# Side-chain swaps in a nanobody against a bacterial receiver domain

An arginine on one of the target's helices stands out at this site, where it meets a tyrosine, a tryptophan and a glutamate of the starting nanobody. The target is a bacterial protein containing a response regulator receiver domain.

Target sequence: MSAEPPVIAIVDDEPRMRSALCRLLRVRGYAAVPFEDPALFLQTLETRKYGCVVLDLHMPEINGFDVLECVSRQAEMVPVIVITGHDQPGSAERVQRLGALVYLTKPVDEEPLLRAIEAALAPPGQTQDSQASEHPARES

Starting nanobody (VHH): QVQLQESGGGLVQAGGSLRLSCAASGSIFSKTWIGWYRQAPGKQREFVAISNSVNRRYAGSVKGRFTISRDNAKNTVYLQMNSLEPEDTAVYYCNVYLGGREYWGQGTQVTVSA

In silico complex, binder last:
């Protein structure tokens, strides 16, 4: 008996946003771990498992897309919820191609964020194949 | 601009099955997460299932009974609902997050009679 609550990593260099997200999630019963430095967050991926990651792309010194790519390469899939203060052309498309669960622009409404977190933390289904579609196996 | 249209709802007896479809118009990426939510009268909208091309996640209350799948060639996501119970009665909505925005379909009614 006893399962620990899933841990949500919050990677955002803005202290007010990081604190607000932690408070919101903790009030809802989640274990939230804040990271100001995405490099430190990435180091933890070798030894720690997260239920999902809330990732800010708008960080002045670290390419948030590189962080997303590192998370997406993990052998165990970790859902990523991306937030950004400044939507740039092509960012939403690139984030989705890299496999992020959602892409949200700031200011972040609570309901869409909480819905995305609920989905990310839901039990995974059985996976029969890396491809879910039945399309033909041809180069496209 | 994405438009979502659900279909396949209806009336079914407890223990029965239904298959819902969510057809998307516009451009959808194969890795985009598309989800199903439901709302019973007087209740909050609740999560049912979500999928991209590789991964699937289910609400605990439907895991083992519902299966989400997708056909990327048709831009369509399906929800196979088996072993339906009266508590599954709700309007079912599909949902996608795209371009920093959340998009919803109009919903399809599922009614499960005892």
């Amino acid at each position: 008996m006893s399962a620990e609550p899933p841990v949500i990593a919050i990677v955002d260099d803005e202290p007010r946003m990081r604190s607000a997200l932690c408070r919101l999630l903790r009030v809802r019963g989640y274990a939230a771990v804040p990271f100001e430095d995405p490099a430190l967050f990435l180091q933890t991926l070798e030894t720690r498992k997260y239920g999902c990651v809330v990732l800010d792309l708008h960080m002045p010194e670290i390419n948030g897309f590189d962080v997303l790519e590192c998370v997406s390469r993990q052998a165990e899939m970790v859902p990523v919820i991306v937030i950004t203060g400044h939507d740039q052309p092509g960012s939403a498309e690139r984030v989705q191609r890299l496999g992020a669960l959602v892409y949200l622009t700031k200011p972040v409404d609570e309901e869409p964020l909480l819905r995305a977190i609920e989905a990310a933390l839901a039990p995974p289904g059985q996976t029969q194949d890396s491809q879910a579609s039945e399309h033909p196996a041809r180069e496209s | 601009q994405v438009q979502l249209q659900e279909s396949g709802g209806g009336l079914v007896q407890a223990g029965g099955s239904l298959r819902l479809s969510c057809a998307a118009s516009g451009s959808i990426f194969s890795k985009t997460w598309i989800g199903w939510y439901r709302q019973a009268p007087g209740k909050q909208r609740e999560f049912v299932a979500i999928s991209n091309s590789v991964n699937r996640r289910y609400a605990g209350s439907v895991k083992g009974r519902f299966t989400i799948s997708r056909d990327n060639a048709k831009n369509t996501v399906y929800l196979q609902m088996n072993s339906l119970e009266p508590e599954d009665t709700a309007v079912y909505y599909c949902n996608v997050y795209l371009g920093g925005r959340e998009y919803w379909g109009q919903g399809t009614q599922v009614t499960v009679s005892a």

All structures and changes in binding here are computed predictions, not laboratory measurements. Residues are numbered sequentially along each chain, not by an antibody scheme. Every swap is made in the binder, and each design is compared with the reference, the best design so far.

1. Q: What does Phe29Lys do in CDR1, where the phenylalanine rests against target Glu93 and Gln96? A: The design is predicted to bind more weakly. Lys29 finds no lasting partner, despite the acidic Glu93. A flexible, charged side chain probably gains less from lying on this helix than a nonpolar one does.

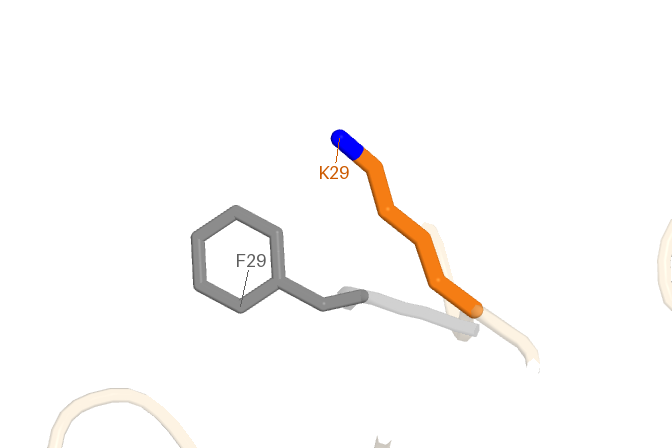
Phe29Lys, with the old binder laid onto the new pose and no target residue near enough to draw; close-ups show old side chains in gray, new ones in orange and target residues in blue. In every panel, a dashed line is a polar contact in that particular model; the text goes by what most predictions agree on, which may be fewer bonds.

2. Q: What about Phe29Asn + Lys31Leu, replacing the same ring and a lysine that touches target Gly99? A: This design comes out far behind in the prediction. It cannot be placed reliably on the target, so its contacts are unknown. Losing nonpolar surface at position 29 may contribute, but either swap could be responsible.

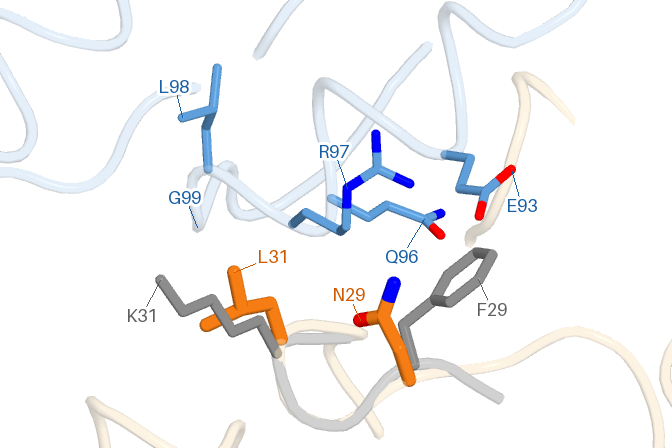
Phe29Asn + Lys31Leu laid onto the earlier pose, near target Glu93, Gln96 and Gly99.

3. Q: How does Asn55Trp + Leu98Lys fare, given that the old residues only graze target Met77 and Gln96, respectively? A: It is predicted to bind much more weakly, and no dependable arrangement emerges. Added bulk in CDR2 or added charge in CDR3 might disturb the fit, but the faint original contacts do not explain so large a loss.

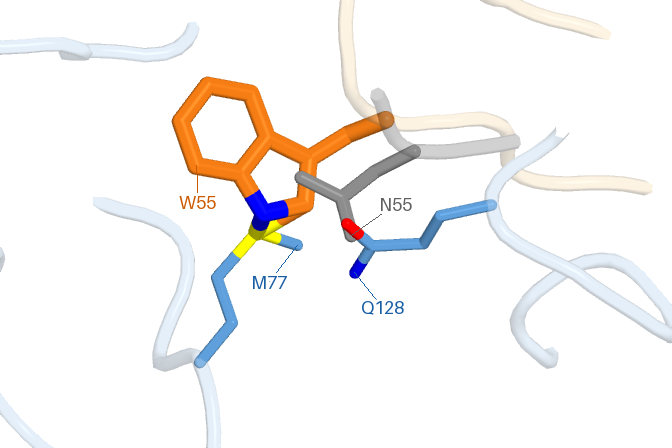
Asn55Trp with target Met77 and Gln128.

4. Q: What follows from Tyr97Leu + Gly99Ala in CDR3? The tyrosine lies against target Val102 and Leu104 and hydrogen-bonds to the Pro112 backbone, while the glycine brushes target Asp87, Ala92 and Tyr103. A: The design comes out behind in the prediction. Leu97 keeps only Val102, and Ala99 skims target Ala92 and Gln96. The binder shifts, gaining polar contacts through CDR2 but losing the contact of its Trp104 with target Arg115. Leucine may be too small for the patch the ring covers.

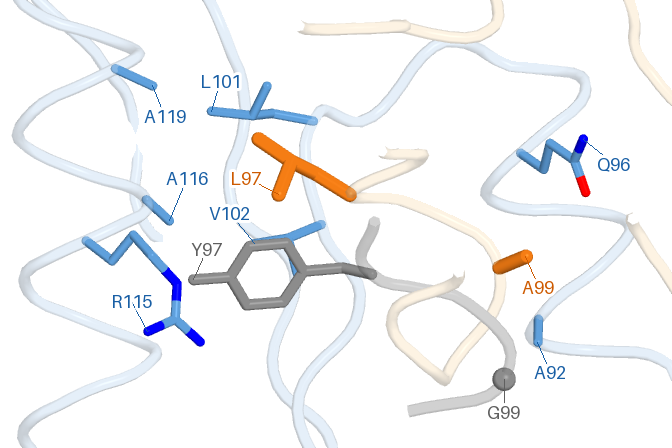
Tyr97Leu + Gly99Ala among target Ala92, Gln96, Val102 and Arg115.

5. Q: What happens with Thr32Ala + Tyr58Lys? The CDR1 threonine lightly touches target Gln96, and the CDR2 tyrosine pairs backbone to backbone with target Pro123 while leaning on Gly125. A: Predicted binding is far weaker, with no trustworthy placement. Lysine could make the same backbone bond, so the lost ring is a plausible cause, although the swap at position 32 cannot be excluded.

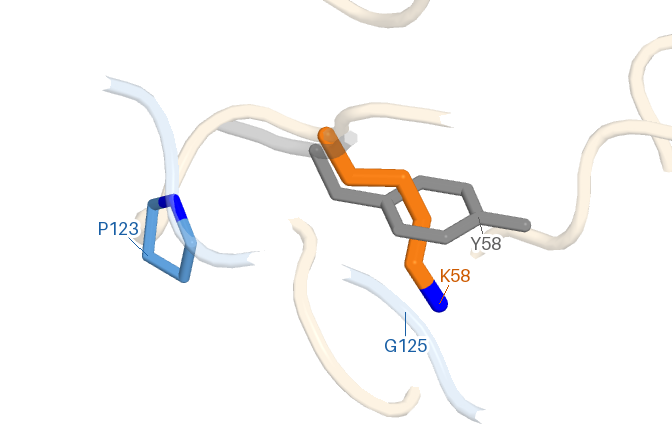
Tyr58Lys laid onto the earlier pose, beside target Pro123 and Gly125.

6. Q: What does Val54Arg + Gly100Ser change? The CDR2 valine just reaches target Thr127, and the CDR3 glycine skims target Tyr103, Leu104 and Thr105. A: The design comes out about level in the prediction and is not kept. In a shifted pose, Arg54 hydrogen-bonds to the backbone of target Gln74 and Ala75 and touches Met77, while Ser100 meets Tyr103. These extra contacts bring no clear predicted gain.

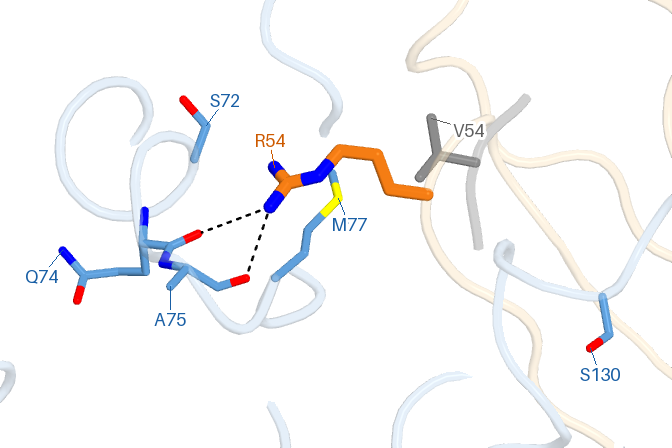
Val54Arg with target Gln74, Ala75 and Met77.

7. Q: How does Phe29Met compare with the ring that sits on target Glu93 and Gln96? A: Predicted binding is about the same, so the starting design remains the reference. Met29 covers both residues and target Arg97. The pose moves, and binder Tyr37 and Tyr97 gain hydrogen bonds to the backbone of target Arg115 and Ala116, respectively. A nonpolar chain seems able to stand in for the ring.

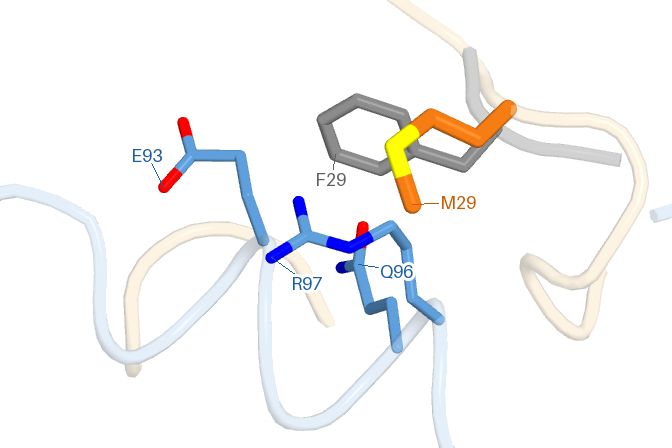
Phe29Met with target Glu93, Gln96 and Arg97.

8. Q: What comes of Arg56Ser + Tyr97Phe? The CDR2 arginine shares a backbone hydrogen bond with target Gly125, and the tyrosine touches target Val102 and Leu104 and bonds to the Pro112 backbone. A: The design is predicted to bind more tightly and becomes the reference. The pose shifts, Ser56 retains the backbone bond, and Phe97 nestles against Val102, Leu104 and Pro112. This nonpolar patch may prefer a ring without a hydroxyl, though the shorter residue at 56 could also account for the gain.

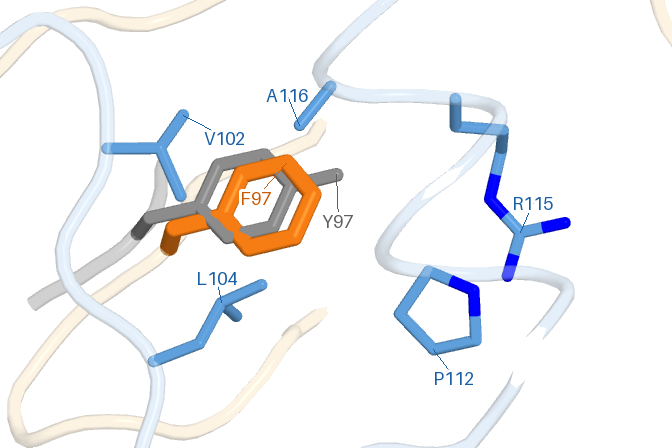
Tyr97Phe with target Val102, Leu104 and Pro112.

9. Q: What is the effect of Ile50Tyr in CDR2, where isoleucine sits against target Ala119? A: It comes out behind in the prediction. Tyr50 touches the same alanine and gains no other partner. The contacts alone do not explain the loss, but a large ring may fit awkwardly so close to the target helix.

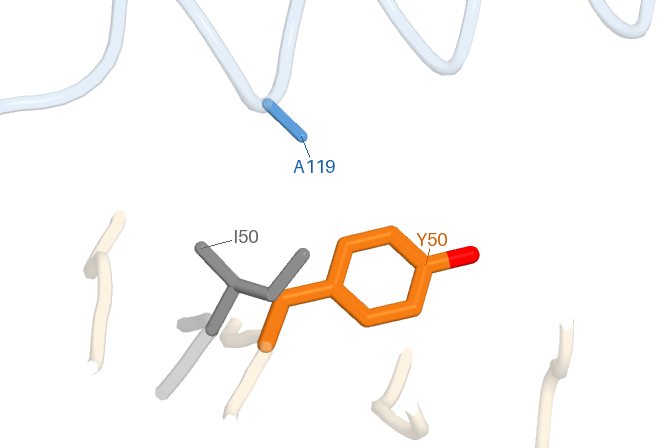
Ile50Tyr beside target Ala119.

10. Q: Where does Arg57Leu + Leu98Lys lead? The CDR2 arginine lies among target Pro79, Ala122, Pro123 and Pro124 and hydrogen-bonds to the Ala120 and Ala122 backbone, while the leucine grazes target Gln96. A: The prediction is roughly a tie, and the reference stays. However, the binder adopts a different pose, with Leu57 on target Ile62 and Asp66 and Lys98 in a salt bridge with target Glu46. The tie therefore does not show that leucine can do the arginine's job at the original site.

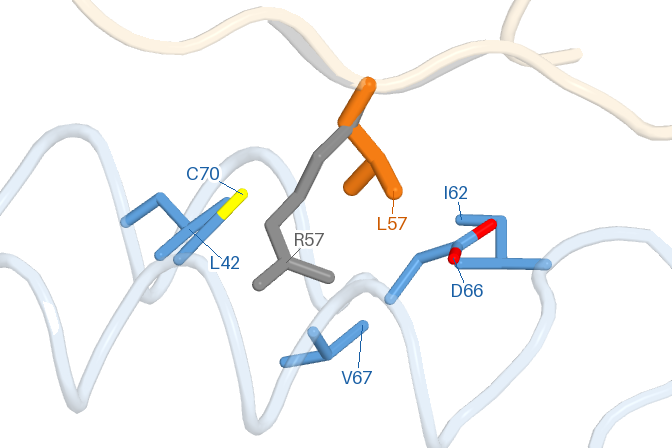
Arg57Leu with the old binder laid onto the new pose, near target Leu42, Ile62 and Asp66.

11. Q: How does Ser56Glu + Arg101Gly turn out, when the serine pairs with the backbone of target Gly125 and the CDR3 arginine has no steady partner? A: The design is predicted to bind more weakly. Glu56 keeps the backbone bond and Gly101 makes no lasting contact, so the contacts offer no explanation. A more negative charge or a floppier CDR3 might be the cause.

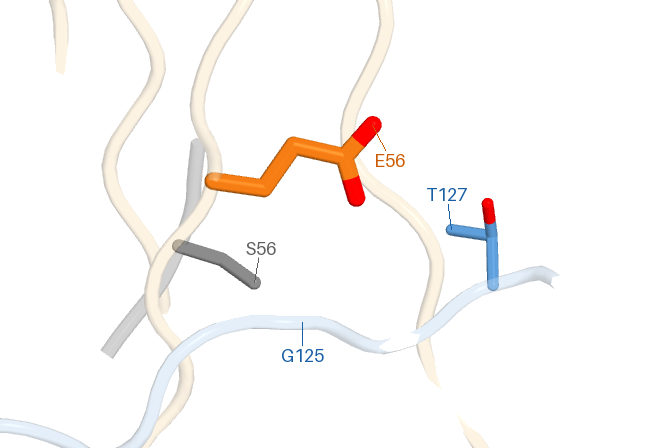
Ser56Glu with target Gly125 and Thr127.

12. Q: What does Arg57Ser do alone, replacing the side chain that touches three target prolines and bonds to the backbone of Ala120 and Ala122? A: It comes out far behind in the prediction, and the binder has no reliable placement. Serine is probably too short to reach the carbonyls at the end of the target helix or to fill the space between the prolines.

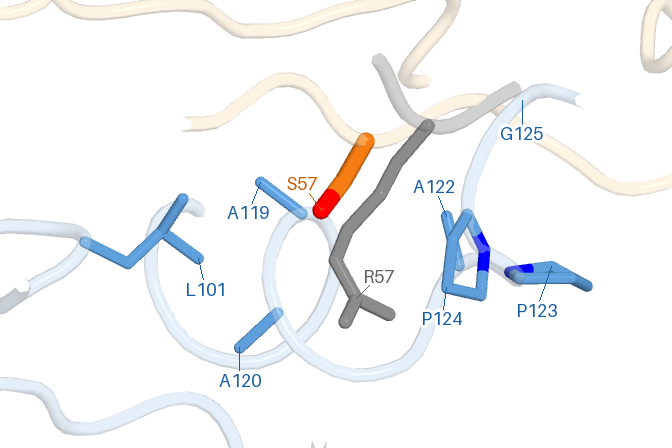
Arg57Ser with target Ala120, Ala122, Pro123 and Pro124.

13. Q: What about Phe29Met + Ser56Ala? In the current reference, the phenylalanine has no steady target contact, and the serine pairs with the backbone of target Gly125. A: The design comes out ahead in the prediction, and both swaps are carried forward. Met29 reaches target Glu93 and Gln96, while Ala56 keeps the backbone bond and touches target Thr127. Binder Lys31, Trp33 and Tyr58 also gain contacts with target Arg97, Met77 and Gln126, respectively. Methionine may adapt to this pose better than a rigid ring, and alanine may lie snugly on the target loop, but their contributions cannot be separated.

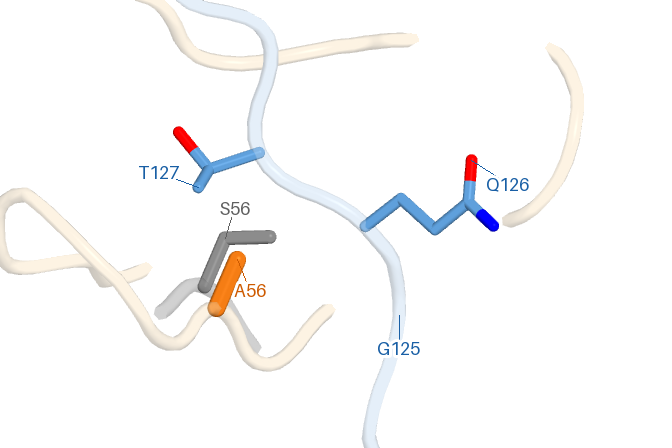
Ser56Ala with target Gly125, Gln126 and Thr127.

14. Q: What happens with Gly100Thr, where the glycine only brushes target Tyr103 and Thr105? A: The design is predicted to bind more tightly and takes over as the reference. Thr100 now presses against both residues, suggesting that its short, branched side chain fills a gap over the target strand. Elsewhere, binder Trp33 gains a hydrogen bond to the backbone of target Gly99, and binder Arg57 loses touch with target Pro123.

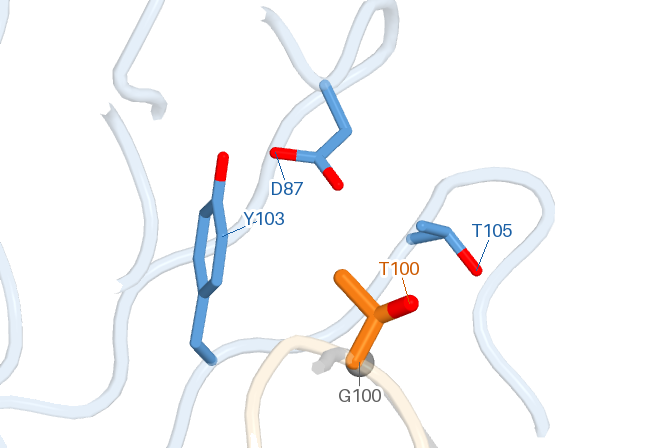
Gly100Thr with target Asp87, Tyr103 and Thr105.

15. Q: How does Trp33Thr + Arg57Met fare? The CDR1 tryptophan covers target Met77 and Leu101 and bonds to the Gly99 backbone, while the arginine bonds to target Ala120 and Ala122. A: It is predicted to bind much more weakly. The binder shifts, with Thr33 bonding to the backbone of target Leu101 and touching Val102, and Met57 touching only Leu101. New hydrogen bonds form elsewhere, but binder Thr100 leaves target Tyr103. Threonine lacks the broad ring and methionine cannot donate arginine's hydrogen bonds, so both swaps may contribute.

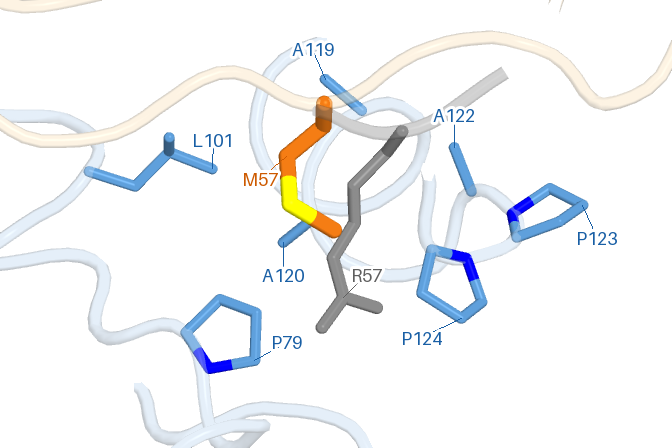
Arg57Met with target Pro79, Leu101, Ala120 and Ala122.

16. Q: What results from Ile50Val + Arg57Leu, changing the isoleucine on target Ala119 and the arginine bonded to target Ala120 and Ala122? A: The design comes out far behind in the prediction, with no pose reliable enough to interpret. Leucine's inability to form side-chain hydrogen bonds is a likely factor, and the shorter valine may also loosen the packing.

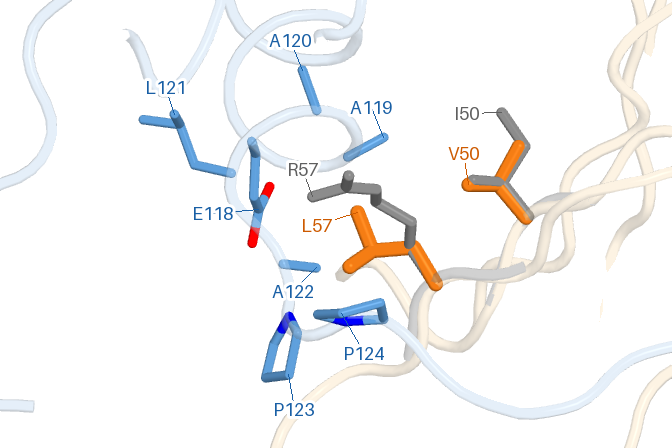
Ile50Val + Arg57Leu laid onto the earlier pose, near target Ala119, Ala120, Ala122 and Pro124.

17. Q: What does Glu102Asp do in CDR3, where glutamate forms a salt bridge with target Arg115? A: Predicted binding is essentially unchanged, and the reference keeps its glutamate. Asp102 preserves the bridge but sits near the like charge of target Glu111, while binder Asn95 gains a hydrogen bond to Arg115. The repulsion and the new bond may offset each other.

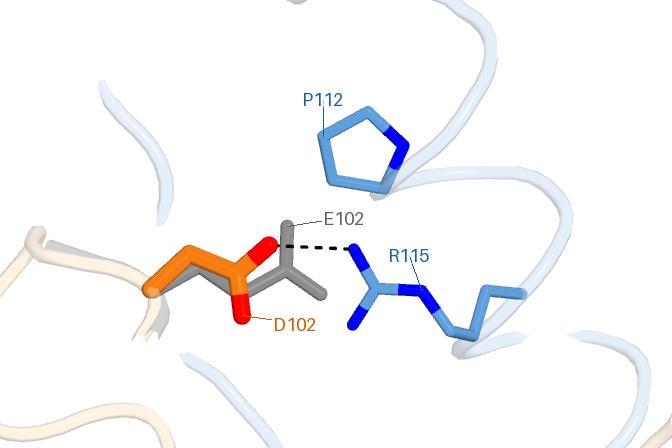
Glu102Asp with target Pro112 and Arg115.

18. Q: How does Asn52His compare in CDR2, where asparagine makes only glancing contact with target Thr127? A: It is predicted to bind more weakly. His52 grazes target Gly99 instead. Binder Lys31 and Arg57 pick up target Gln96 and Pro123, respectively, but framework Ile68 loses its backbone pairing with target Gln128, and neighboring Ser69 loses contact too. The bulkier ring may unsettle the way this target loop lies along the binder.

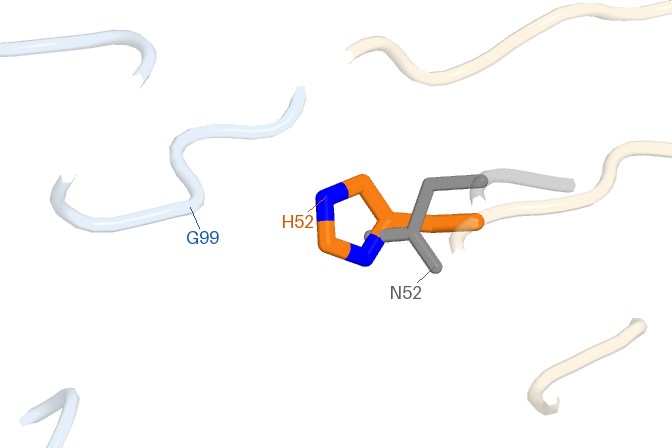
Asn52His with target Gly99.

The best design overall is design 14, which comes out far ahead of the start in the prediction and has a confidently modelled interface. It differs from the start by Phe29Met + Arg56Ala + Tyr97Phe + Gly100Thr.

Final nanobody: QVQLQESGGGLVQAGGSLRLSCAASGSIMSKTWIGWYRQAPGKQREFVAISNSVNARYAGSVKGRFTISRDNAKNTVYLQMNSLEPEDTAVYYCNVFLGTREYWGQGTQVTVSA

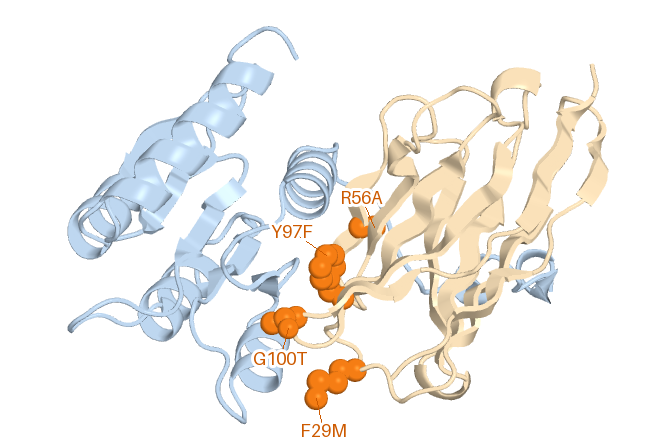
The whole final complex, with the target in pale blue, the binder in pale orange and the side chains that differ from the start as orange spheres.

For this target, the predictions favor a CDR2 that follows the loop from target Ala122 onward. Binder Arg57 appears central, combining a long chain between prolines with hydrogen bonds to the target backbone. Beside it, a small Ala56 and an aromatic Tyr58 pair with that loop through their own backbones, and framework Lys63, Ile68 and Ser69 extend the contact.

In CDR3, they favor phenylalanine at 97 over target Val102 and Leu104, and threonine at 100 against target Tyr103 and Thr105, the only gain traced to a single swap. Either acidic residue at binder position 102 suits target Arg115, which binder Tyr37 and Trp104 also contact. Nonpolar binder residues supply much of the rest: Met29 on target Gln96, Trp33 on Met77 and Leu101, and Phe47 and Ile50 around Ala119.

The predictions argue against lysine at 29, tyrosine at 50 and histidine at 52, and, less certainly because those swaps come in pairs, against removing the rings at 33, 58 and 97. Above all, they favor keeping Arg57, since every design without it either falls far behind or adopts a different pose.